# Supplementary Note: Sequence Changes in a Minibinder Against an NlpC/P60 Domain Protein

The most distinctive feature of this site is a run of three tryptophans on the target, an NlpC/P60 domain-containing protein from Rhodospirillales. Around it lie loops that offer aromatic rings, a few charged groups and exposed backbone. The binder is a three-helix minibinder of 92 residues. All structures and outcomes here are computed, from models and interface scores; none is measured.

Target sequence: MPDDQSPAATTSDRIAVAAAKLWQTKQAATYATPPVSDQAFDCSYFVWLAIKTVNPLFVRESSDEIAKDRLQFQSVTGAPQAGDIVYFPAGPVPYEVQKGVKRSFPAHVAIMLSASQFVGMQSGGVGKVNVPDRWWWSRKKQFLRYIGSAQ

Starting binder sequence: QIRFEDLEGPFPREFILDVIDKYERQLRRARAANANPDANREQFILESASSIVSRLGSPENFYLVYLVLQLAIDAIARGEDPDEVKRRLREA

Backbone model:
Amino acid sequence: MPDDQSPAATTSDRIAVAAAKLWQTKQAATYATPPVSDQAFDCSYFVWLAIKTVNPLFVRESSDEIAKDRLQFQSVTGAPQAGDIVYFPAGPVPYEVQKGVKRSFPAHVAIMLSASQFVGMQSGGVGKVNVPDRWWWSRKKQFLRYIGSAQ
Amino acid sequence: QIRFEDLEGPFPREFILDVIDKYERQLRRARAANANPDANREQFILESASSIVSRLGSPENFYLVYLVLQLAIDAIARGEDPDEVKRRLREA
Repeated sequence: MPDDQSPAATTSDRIAVAAAKLWQTKQAATYATPPVSDQAFDCSYFVWLAIKTVNPLFVRESSDEIAKDRLQFQSVTGAPQAGDIVYFPAGPVPYEVQKGVKRSFPAHVAIMLSASQFVGMQSGGVGKVNVPDRWWWSRKKQFLRYIGSAQ
Repeated sequence: QIRFEDLEGPFPREFILDVIDKYERQLRRARAANANPDANREQFILESASSIVSRLGSPENFYLVYLVLQLAIDAIARGEDPDEVKRRLREA
């Protein structure tokens, strides 16, 4: 008989499971900011949907608000784990788009599925990114761990 | 106005065509969700061009890739037939 090896999930594990399920079930959703619905939403709405599965009272926050919220999130100084939030601050595009025109990328948040993989709502839709994707992984980033209430 | 045929240098047609296909899907999804498809068009173009040149290890081609994507996607956003836009891109 195969053993049941499903110990009680940590809060981070539950967030990671929720994020993976959102990635599977929201493939037809589109990017919209501000969010319009559960079918048209932005990066921080994706994070909100995931955290709501562990805290139904979690109030929606923007990417920058999540990064500054030391009541519900703490900085991760080592390797990220499944369920951690990856935060990409707004920053300059490293390429010249047009002579004399400066552009910047907006802030972004997503959810780690492992130390090297994350999922979220991107400008091109719900997506999964692995470390070999040099574009995303080359961006300045911070990792945050949800430490708020969990039910 | 600038056309694909006027652009110098090779550009990665298959990667650009894949992005255009993705944009078409996003247009359909935005319409189905009563969302404004124009709200993030520039961000989508910028991120897509960045991803292409990063994957190909060719940051020097960023402006060309960005311009081709902008021309194609803006044309589709204005209502031009996506199949015709893609045909012109393949043939340029």

In the starting model, helix 1 of the binder lies along the target's A28, T30 and G124. Helix 2 runs past the target's Y31, R103, F105, S123 and W135, and helix 3 covers the target's Y95 and V97. Each round below tests replacements on the reference, the best design so far.

## 1. K22->S and E47->S

From what the model says, K22->S with E47->S likely diminishes binding, and by a large margin. The reference stays as it is. On helix 1, K22 lies against the target's G124; on helix 2, E47 rests on the target's F105 and hydrogen-bonds to its S123. Both serines keep only faint contact. The likely reason is that serine is too short to replace either side chain, though the two losses cannot be separated.

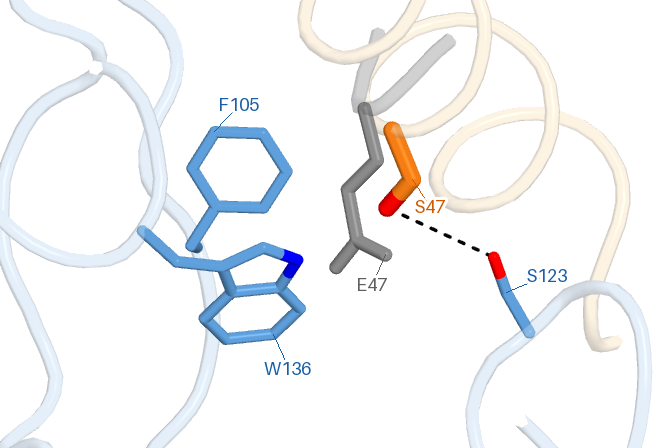
Close-up of E47->S, with the old side chain in gray, the new one in orange and the target's F105, S123 and W136 in blue. The close-ups each come from a single predicted structure, whose polar contacts are dashed; the text follows the consensus of the predictions, so the two can differ.

## 2. Y63->Q

After Y63->Q, the binder is predicted to bind tighter, and the design becomes the new reference. This helix 3 tyrosine lies against the target's V97. The glutamine keeps that contact, adds one with the target's Q98, and its side chain hydrogen-bonds to the backbone of the target's E96. The gain plausibly comes from a polar group meeting exposed backbone.

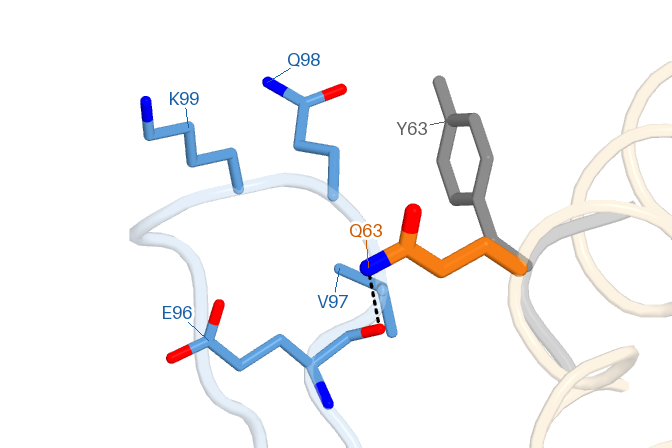
Close-up of Y63->Q beside the target's E96, V97, Q98 and K99.

## 3. F15->D

Carrying F15->D, the binder forms a predicted interaction with the target that matches that of the reference, which is kept. Position 15, on helix 1, has no steady contact with the target before or after. Even a change from a large aromatic ring to a charged group therefore leaves the modelled interface much as it was.

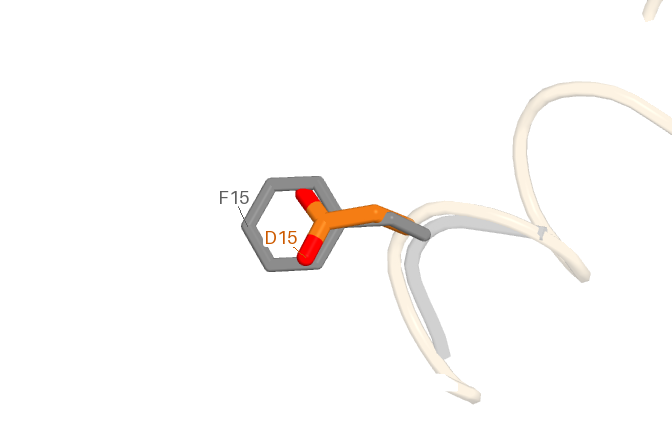
Close-up of F15->D, where no target residue is close enough to be drawn.

## 4. Q43->R and F44->A

According to the prediction, Q43->R with F44->A makes the binder worse at holding the target, so the reference is kept. Both positions are on helix 2. R43 retains the contacts of Q43 with the target's P106 and S123 and adds a hydrogen bond to its Y31. A44, by contrast, loses the cover that F44 gives the target's S123 and G124. The missing aromatic bulk may outweigh the new hydrogen bond, but the pair was tested only together.

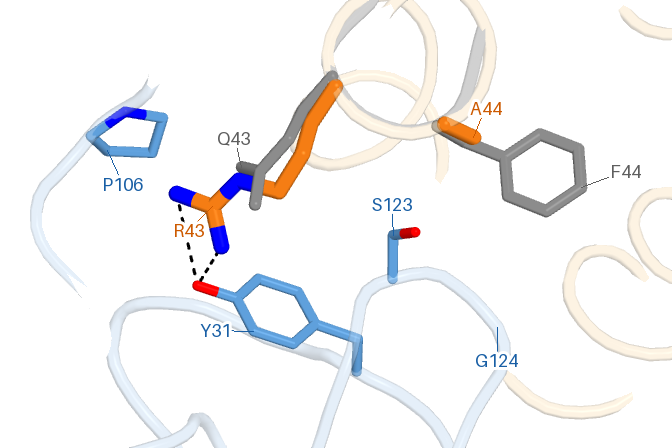
Close-up of Q43->R and F44->A near the target's Y31, P106, S123 and G124.

## 5. S54->L

Relative to the reference, S54->L is not predicted to alter the association with the target, and it is not carried forward. On helix 2, the S54 side chain hydrogen-bonds to the backbone of the target's W135 and touches its ring. L54 gives up that bond but spreads over the target's R134 and W135. The added nonpolar contact perhaps offsets the lost polar one.

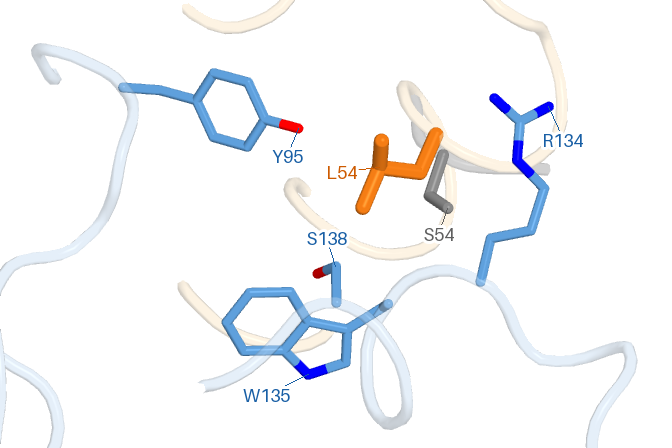
Close-up of S54->L near the target's Y95, R134, W135 and S138.

## 6. N40->T, E47->N and Q63->E

From what the model says, N40->T, E47->N and Q63->E together likely diminish binding, and strongly. The reference stays. In it, N40 meets the target's Y31 and S123, E47 meets F105 and S123, and Q63 meets E96, V97 and Q98. The model does not place the three new side chains reliably, so their contacts cannot be read. E63 would bring a negative charge near the target's E96, which may contribute, but no single replacement can be blamed.

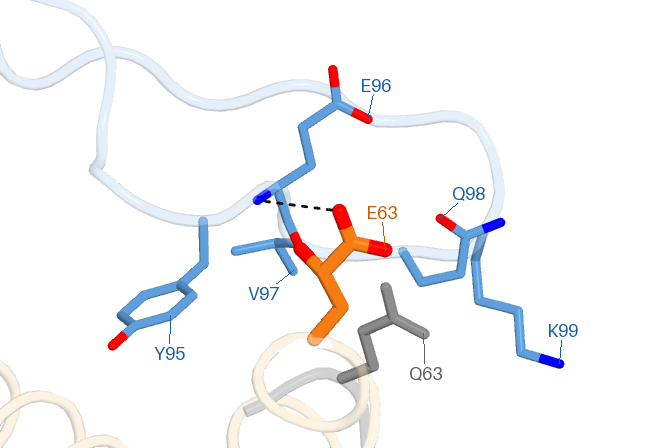
Close-up of Q63->E near the target's Y95, E96, V97, Q98 and K99.

## 7. S50->E and Q63->W

After S50->E and Q63->W, the binder is predicted to bind much more loosely, and the reference is retained. On helix 2, E50 keeps contact with the target's W135 but loses its Y95. On helix 3, W63 preserves the hydrogen bond to the E96 backbone and the contacts with V97 and Q98. Nearby, however, the binder's V53 leaves the target's Y95, and F62 leaves E96 and V97. The larger side chains may disturb their neighbors; which one matters more is unresolved.

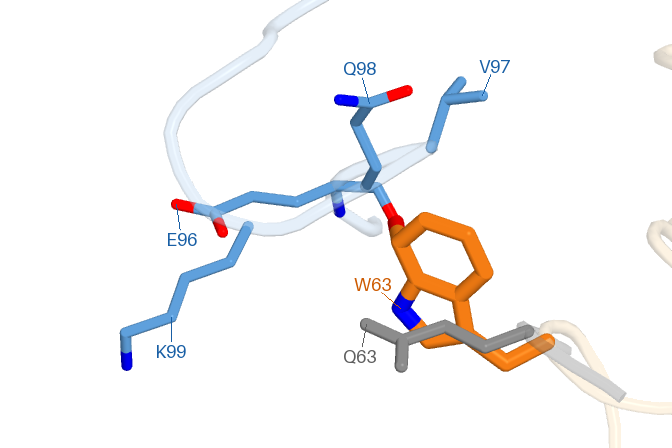
Close-up of Q63->W near the target's E96, V97, Q98 and K99.

## 8. Q26->M and Y66->K

Carrying Q26->M and Y66->K, the binder forms a predicted interaction with the target that is far weaker than that of the reference, which stays in place. On helix 1, Q26 hydrogen-bonds to the backbone of the target's G124, whereas M26 makes only slight contact there. On helix 3, K66 trades contact with the target's V97 for a salt bridge to its E96, and the binder's Q63 loses its own bond to the E96 backbone. Methionine cannot replace glutamine's polar bond, a likely part of the loss, but the two effects are not isolated.

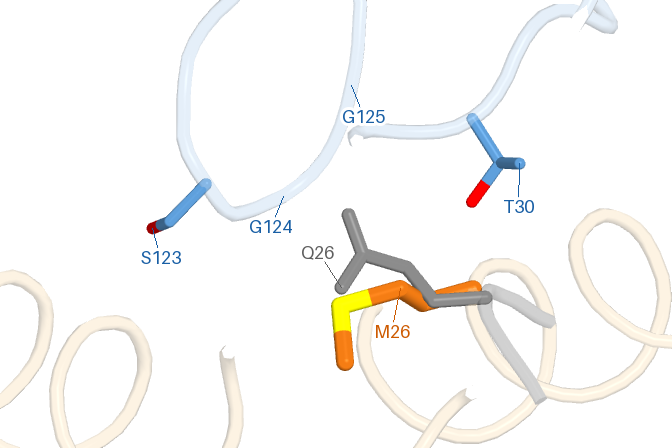
Close-up of Q26->M near the target's T30, S123, G124 and G125.

## 9. Y66->D

According to the prediction, Y66->D makes the binder no better or worse at holding the target, and the reference is unchanged. The helix 3 tyrosine lies on the target's V97; D66 instead forms a salt bridge with the target's R103. Opposite charges plausibly make up for the lost aromatic contact. Smaller shifts on the binder's helix 2 bring both gains and losses.

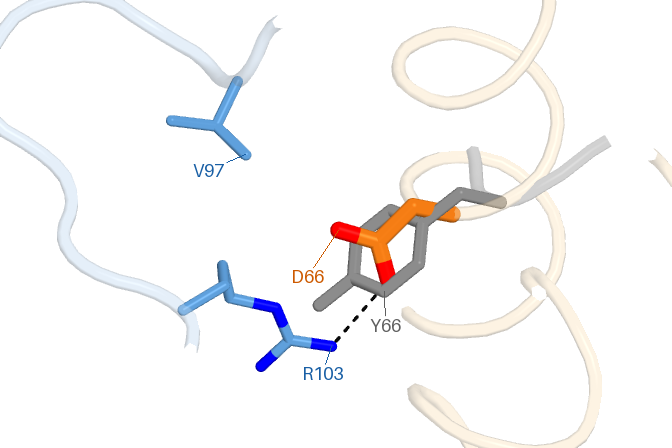
Close-up of Y66->D near the target's V97 and R103.

## 10. A39->S and N40->G

Relative to the reference, A39->S with N40->G is predicted to strengthen the association with the target, and the pair is carried forward. At the start of helix 2, A39 has no steady contact, while S39 touches the target's T33 and hydrogen-bonds to its backbone. G40 gives up most of N40's contact with the target's Y31 and S123. Serine's new hydrogen bond is a plausible source of the gain, though glycine's share is unknown.

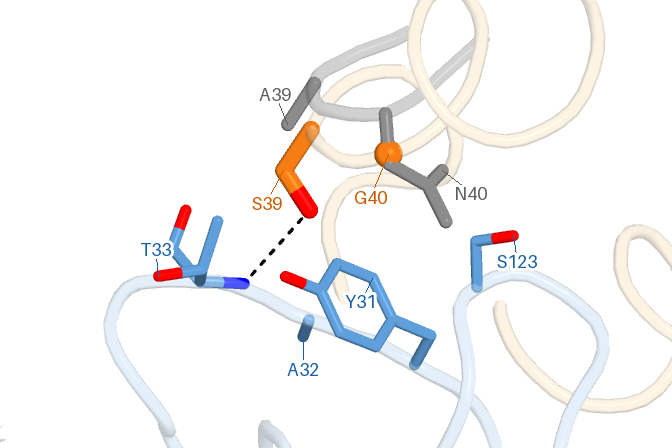
Close-up of A39->S and N40->G near the target's Y31, A32, T33 and S123.

## 11. N34->G

From what the model says, N34->G likely has no effect on binding, and the reference stays. This loop residue has no steady contact with the target in either form. The binder's R29 gains contact with the target's T30, but without a predicted benefit.

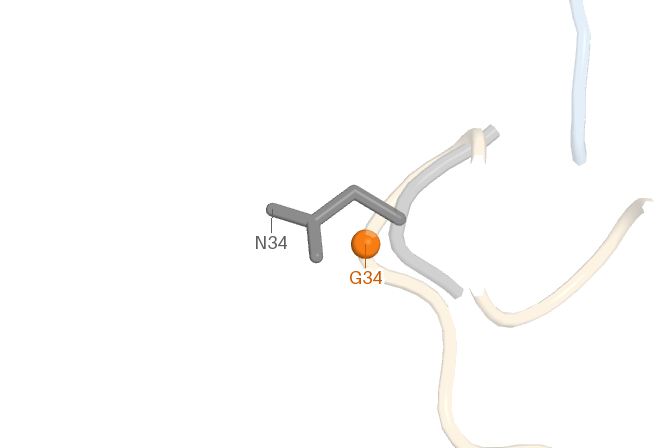
Close-up of N34->G, where no target residue is close enough to be drawn.

## 12. R55->K and P59->A

After R55->K and P59->A, the binder is predicted to bind as before, and neither replacement is kept. On helix 2, R55 only grazes the target's R134, and K55 has no steady contact. On helix 3, A59 still touches the target's Y95, as P59 does. The main contact survives, which fits the neutral result.

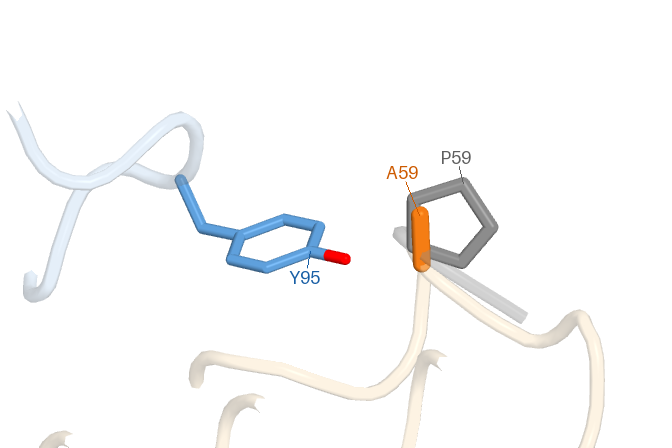
Close-up of P59->A beside the target's Y95.

## 13. G40->Y, E42->A and F62->W

Carrying G40->Y, E42->A and F62->W, the binder forms a predicted interaction with the target that is much weaker than that of the reference, which is retained. Y40 gains contact with the target's Y31, and W62 covers its V93 as well as Y95, E96 and V97. A42, however, cannot form the salt bridge that E42 makes with the target's R103. That lost charge pairing is a likely contributor, but the trio hides each share.

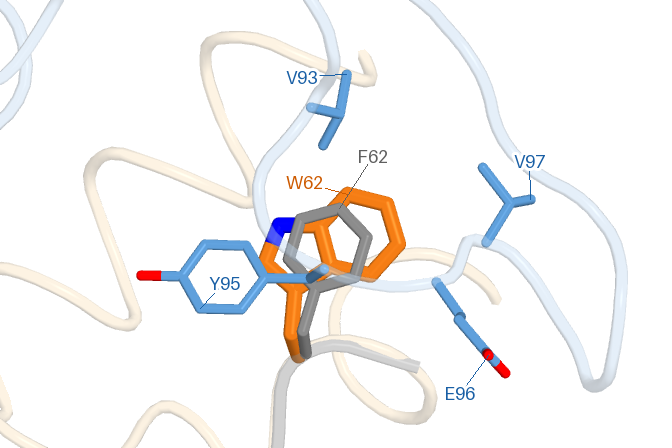
Close-up of F62->W near the target's V93, Y95, E96 and V97.

## 14. A30->N, G40->F and E47->V

According to the prediction, A30->N, G40->F and E47->V together make the binder far worse at holding the target, so the reference stands. N30, on helix 1, gains hydrogen bonds to the target's T30 and to the backbone of its Y31, and F40 covers Y31 and S123. V47 keeps contact with the target's F105 and W135 but loses the hydrogen bond to S123, which a nonpolar side chain cannot make. That loss may matter, yet the contacts gained leave the size of the drop largely unexplained.

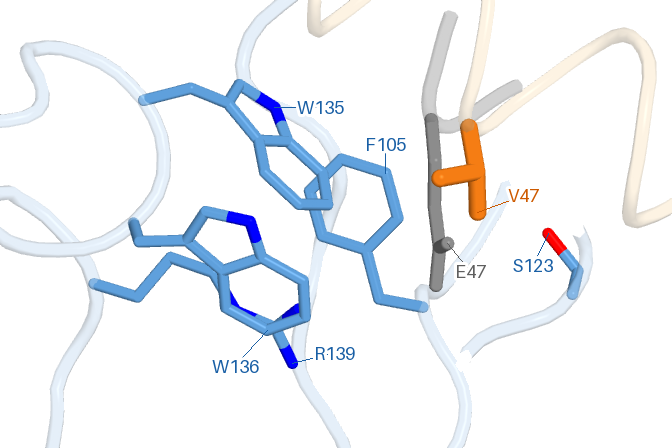
Close-up of E47->V near the target's F105, S123, W135, W136 and R139.

## 15. K22->V, S54->H and L71->V

Relative to the reference, K22->V, S54->H and L71->V together are predicted to strengthen the association with the target, and all three are carried forward. V22 still rests on the target's G124. H54 keeps contact with the target's W135, though the position's backbone bond to R134 is gone. Position 71, on helix 3, has no steady contact in either form. An aromatic histidine beside tryptophan is a plausible help, but no replacement is isolated.

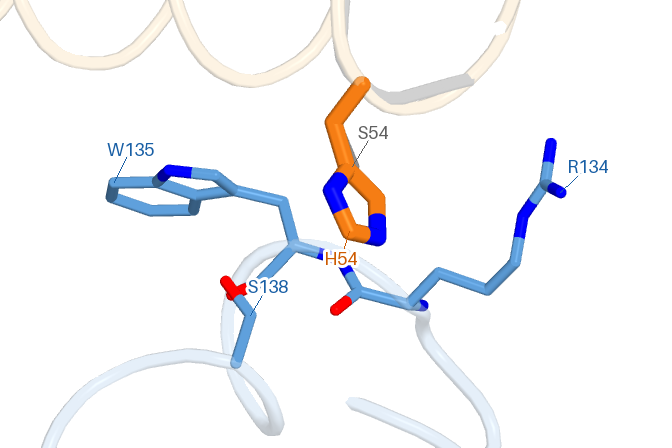
Close-up of S54->H near the target's R134, W135 and S138.

## 16. L56->V

From what the model says, L56->V likely has no effect on binding, and the reference remains. This helix 2 position has no steady contact with the target before or after, and the replacement exchanges one nonpolar side chain for a slightly smaller one.

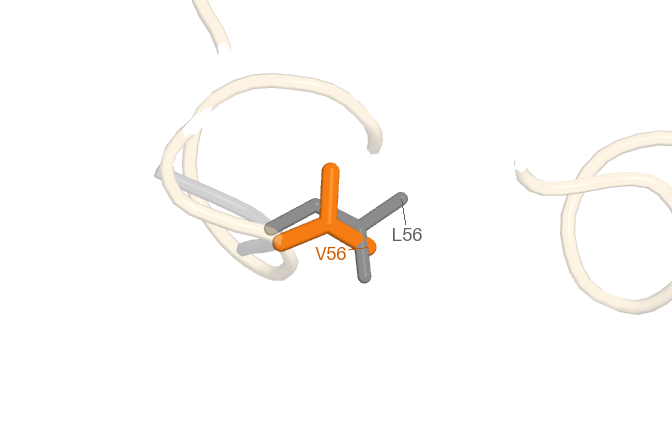
Close-up of L56->V, where no target residue is close enough to be drawn.

## 17. A33->E and E42->K

After A33->E and E42->K, the binder is predicted to bind far more loosely, and the reference is kept. On helix 1, A33 lightly meets the target's Q39 and A40; on helix 2, E42 forms the salt bridge with the target's R103. The model places neither new side chain reliably. K42 would set a positive charge near R103, so repulsion is a likely factor, although E33 may also contribute.

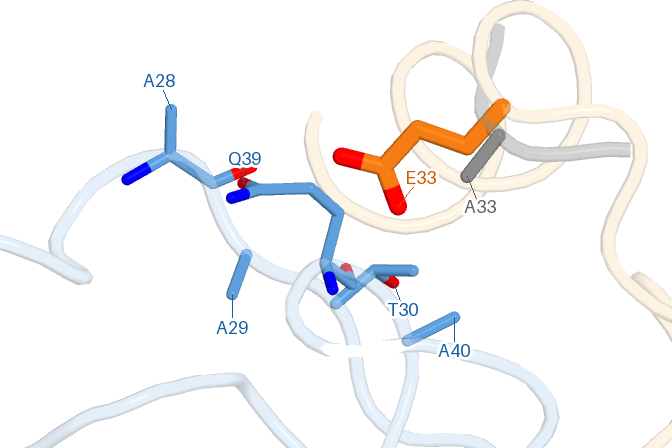
Close-up of A33->E, laid onto the earlier design's pose, near the target's A28, A29, T30, Q39 and A40.

## The final design

The best design is the reference from round 15. It carries K22->V, A39->S, N40->G, S54->H, Y63->Q and L71->V, and is predicted to be far better than the starting design.

Final binder sequence: QIRFEDLEGPFPREFILDVIDVYERQLRRARAANANPDSGREQFILESASSIVHRLGSPENFQLVYLVLQVAIDAIARGEDPDEVKRRLREA

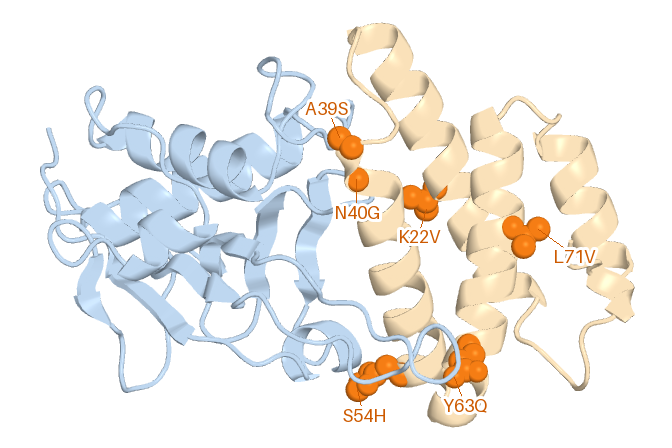
The whole final complex, with the target in pale blue, the binder in pale orange and the side chains that differ from the start as orange spheres.

## What this target wants from a binder

The predictions favor a mostly nonpolar surface with polar groups at a few set points. On helix 3, Q63 has the clearest support, since it was tested alone: a neutral polar side chain there reaches the backbone of the target's E96. Glutamate and tryptophan at 63 appear only in losing combinations. F62 and P59 cover the target's Y95, where alanine at 59 also seems tolerated. Position 66 accepts tyrosine or aspartate, while lysine is doubtful.

On helix 2, the predictions favor an acid at 42 to face the target's R103, and glutamate at 47 to join its F105 and S123. Every set that replaces either one loses, though never in isolation. F44 probably merits its aromatic bulk. S39 with G40 is favored as a pair, and larger residues at 40 occur only in losing sets. Position 54, beside the target's W135, tolerates serine or leucine, and histidine appears in a winning set.

On helix 1, Q26 suits the polar backbone near the target's T30 and G124, and valine at 22 is acceptable. The main things to avoid are positive charge facing R103, short side chains where E47 reaches, and the loss of several anchors at once. Replacements at 15, 34 and 56, away from the target, offer little predicted gain.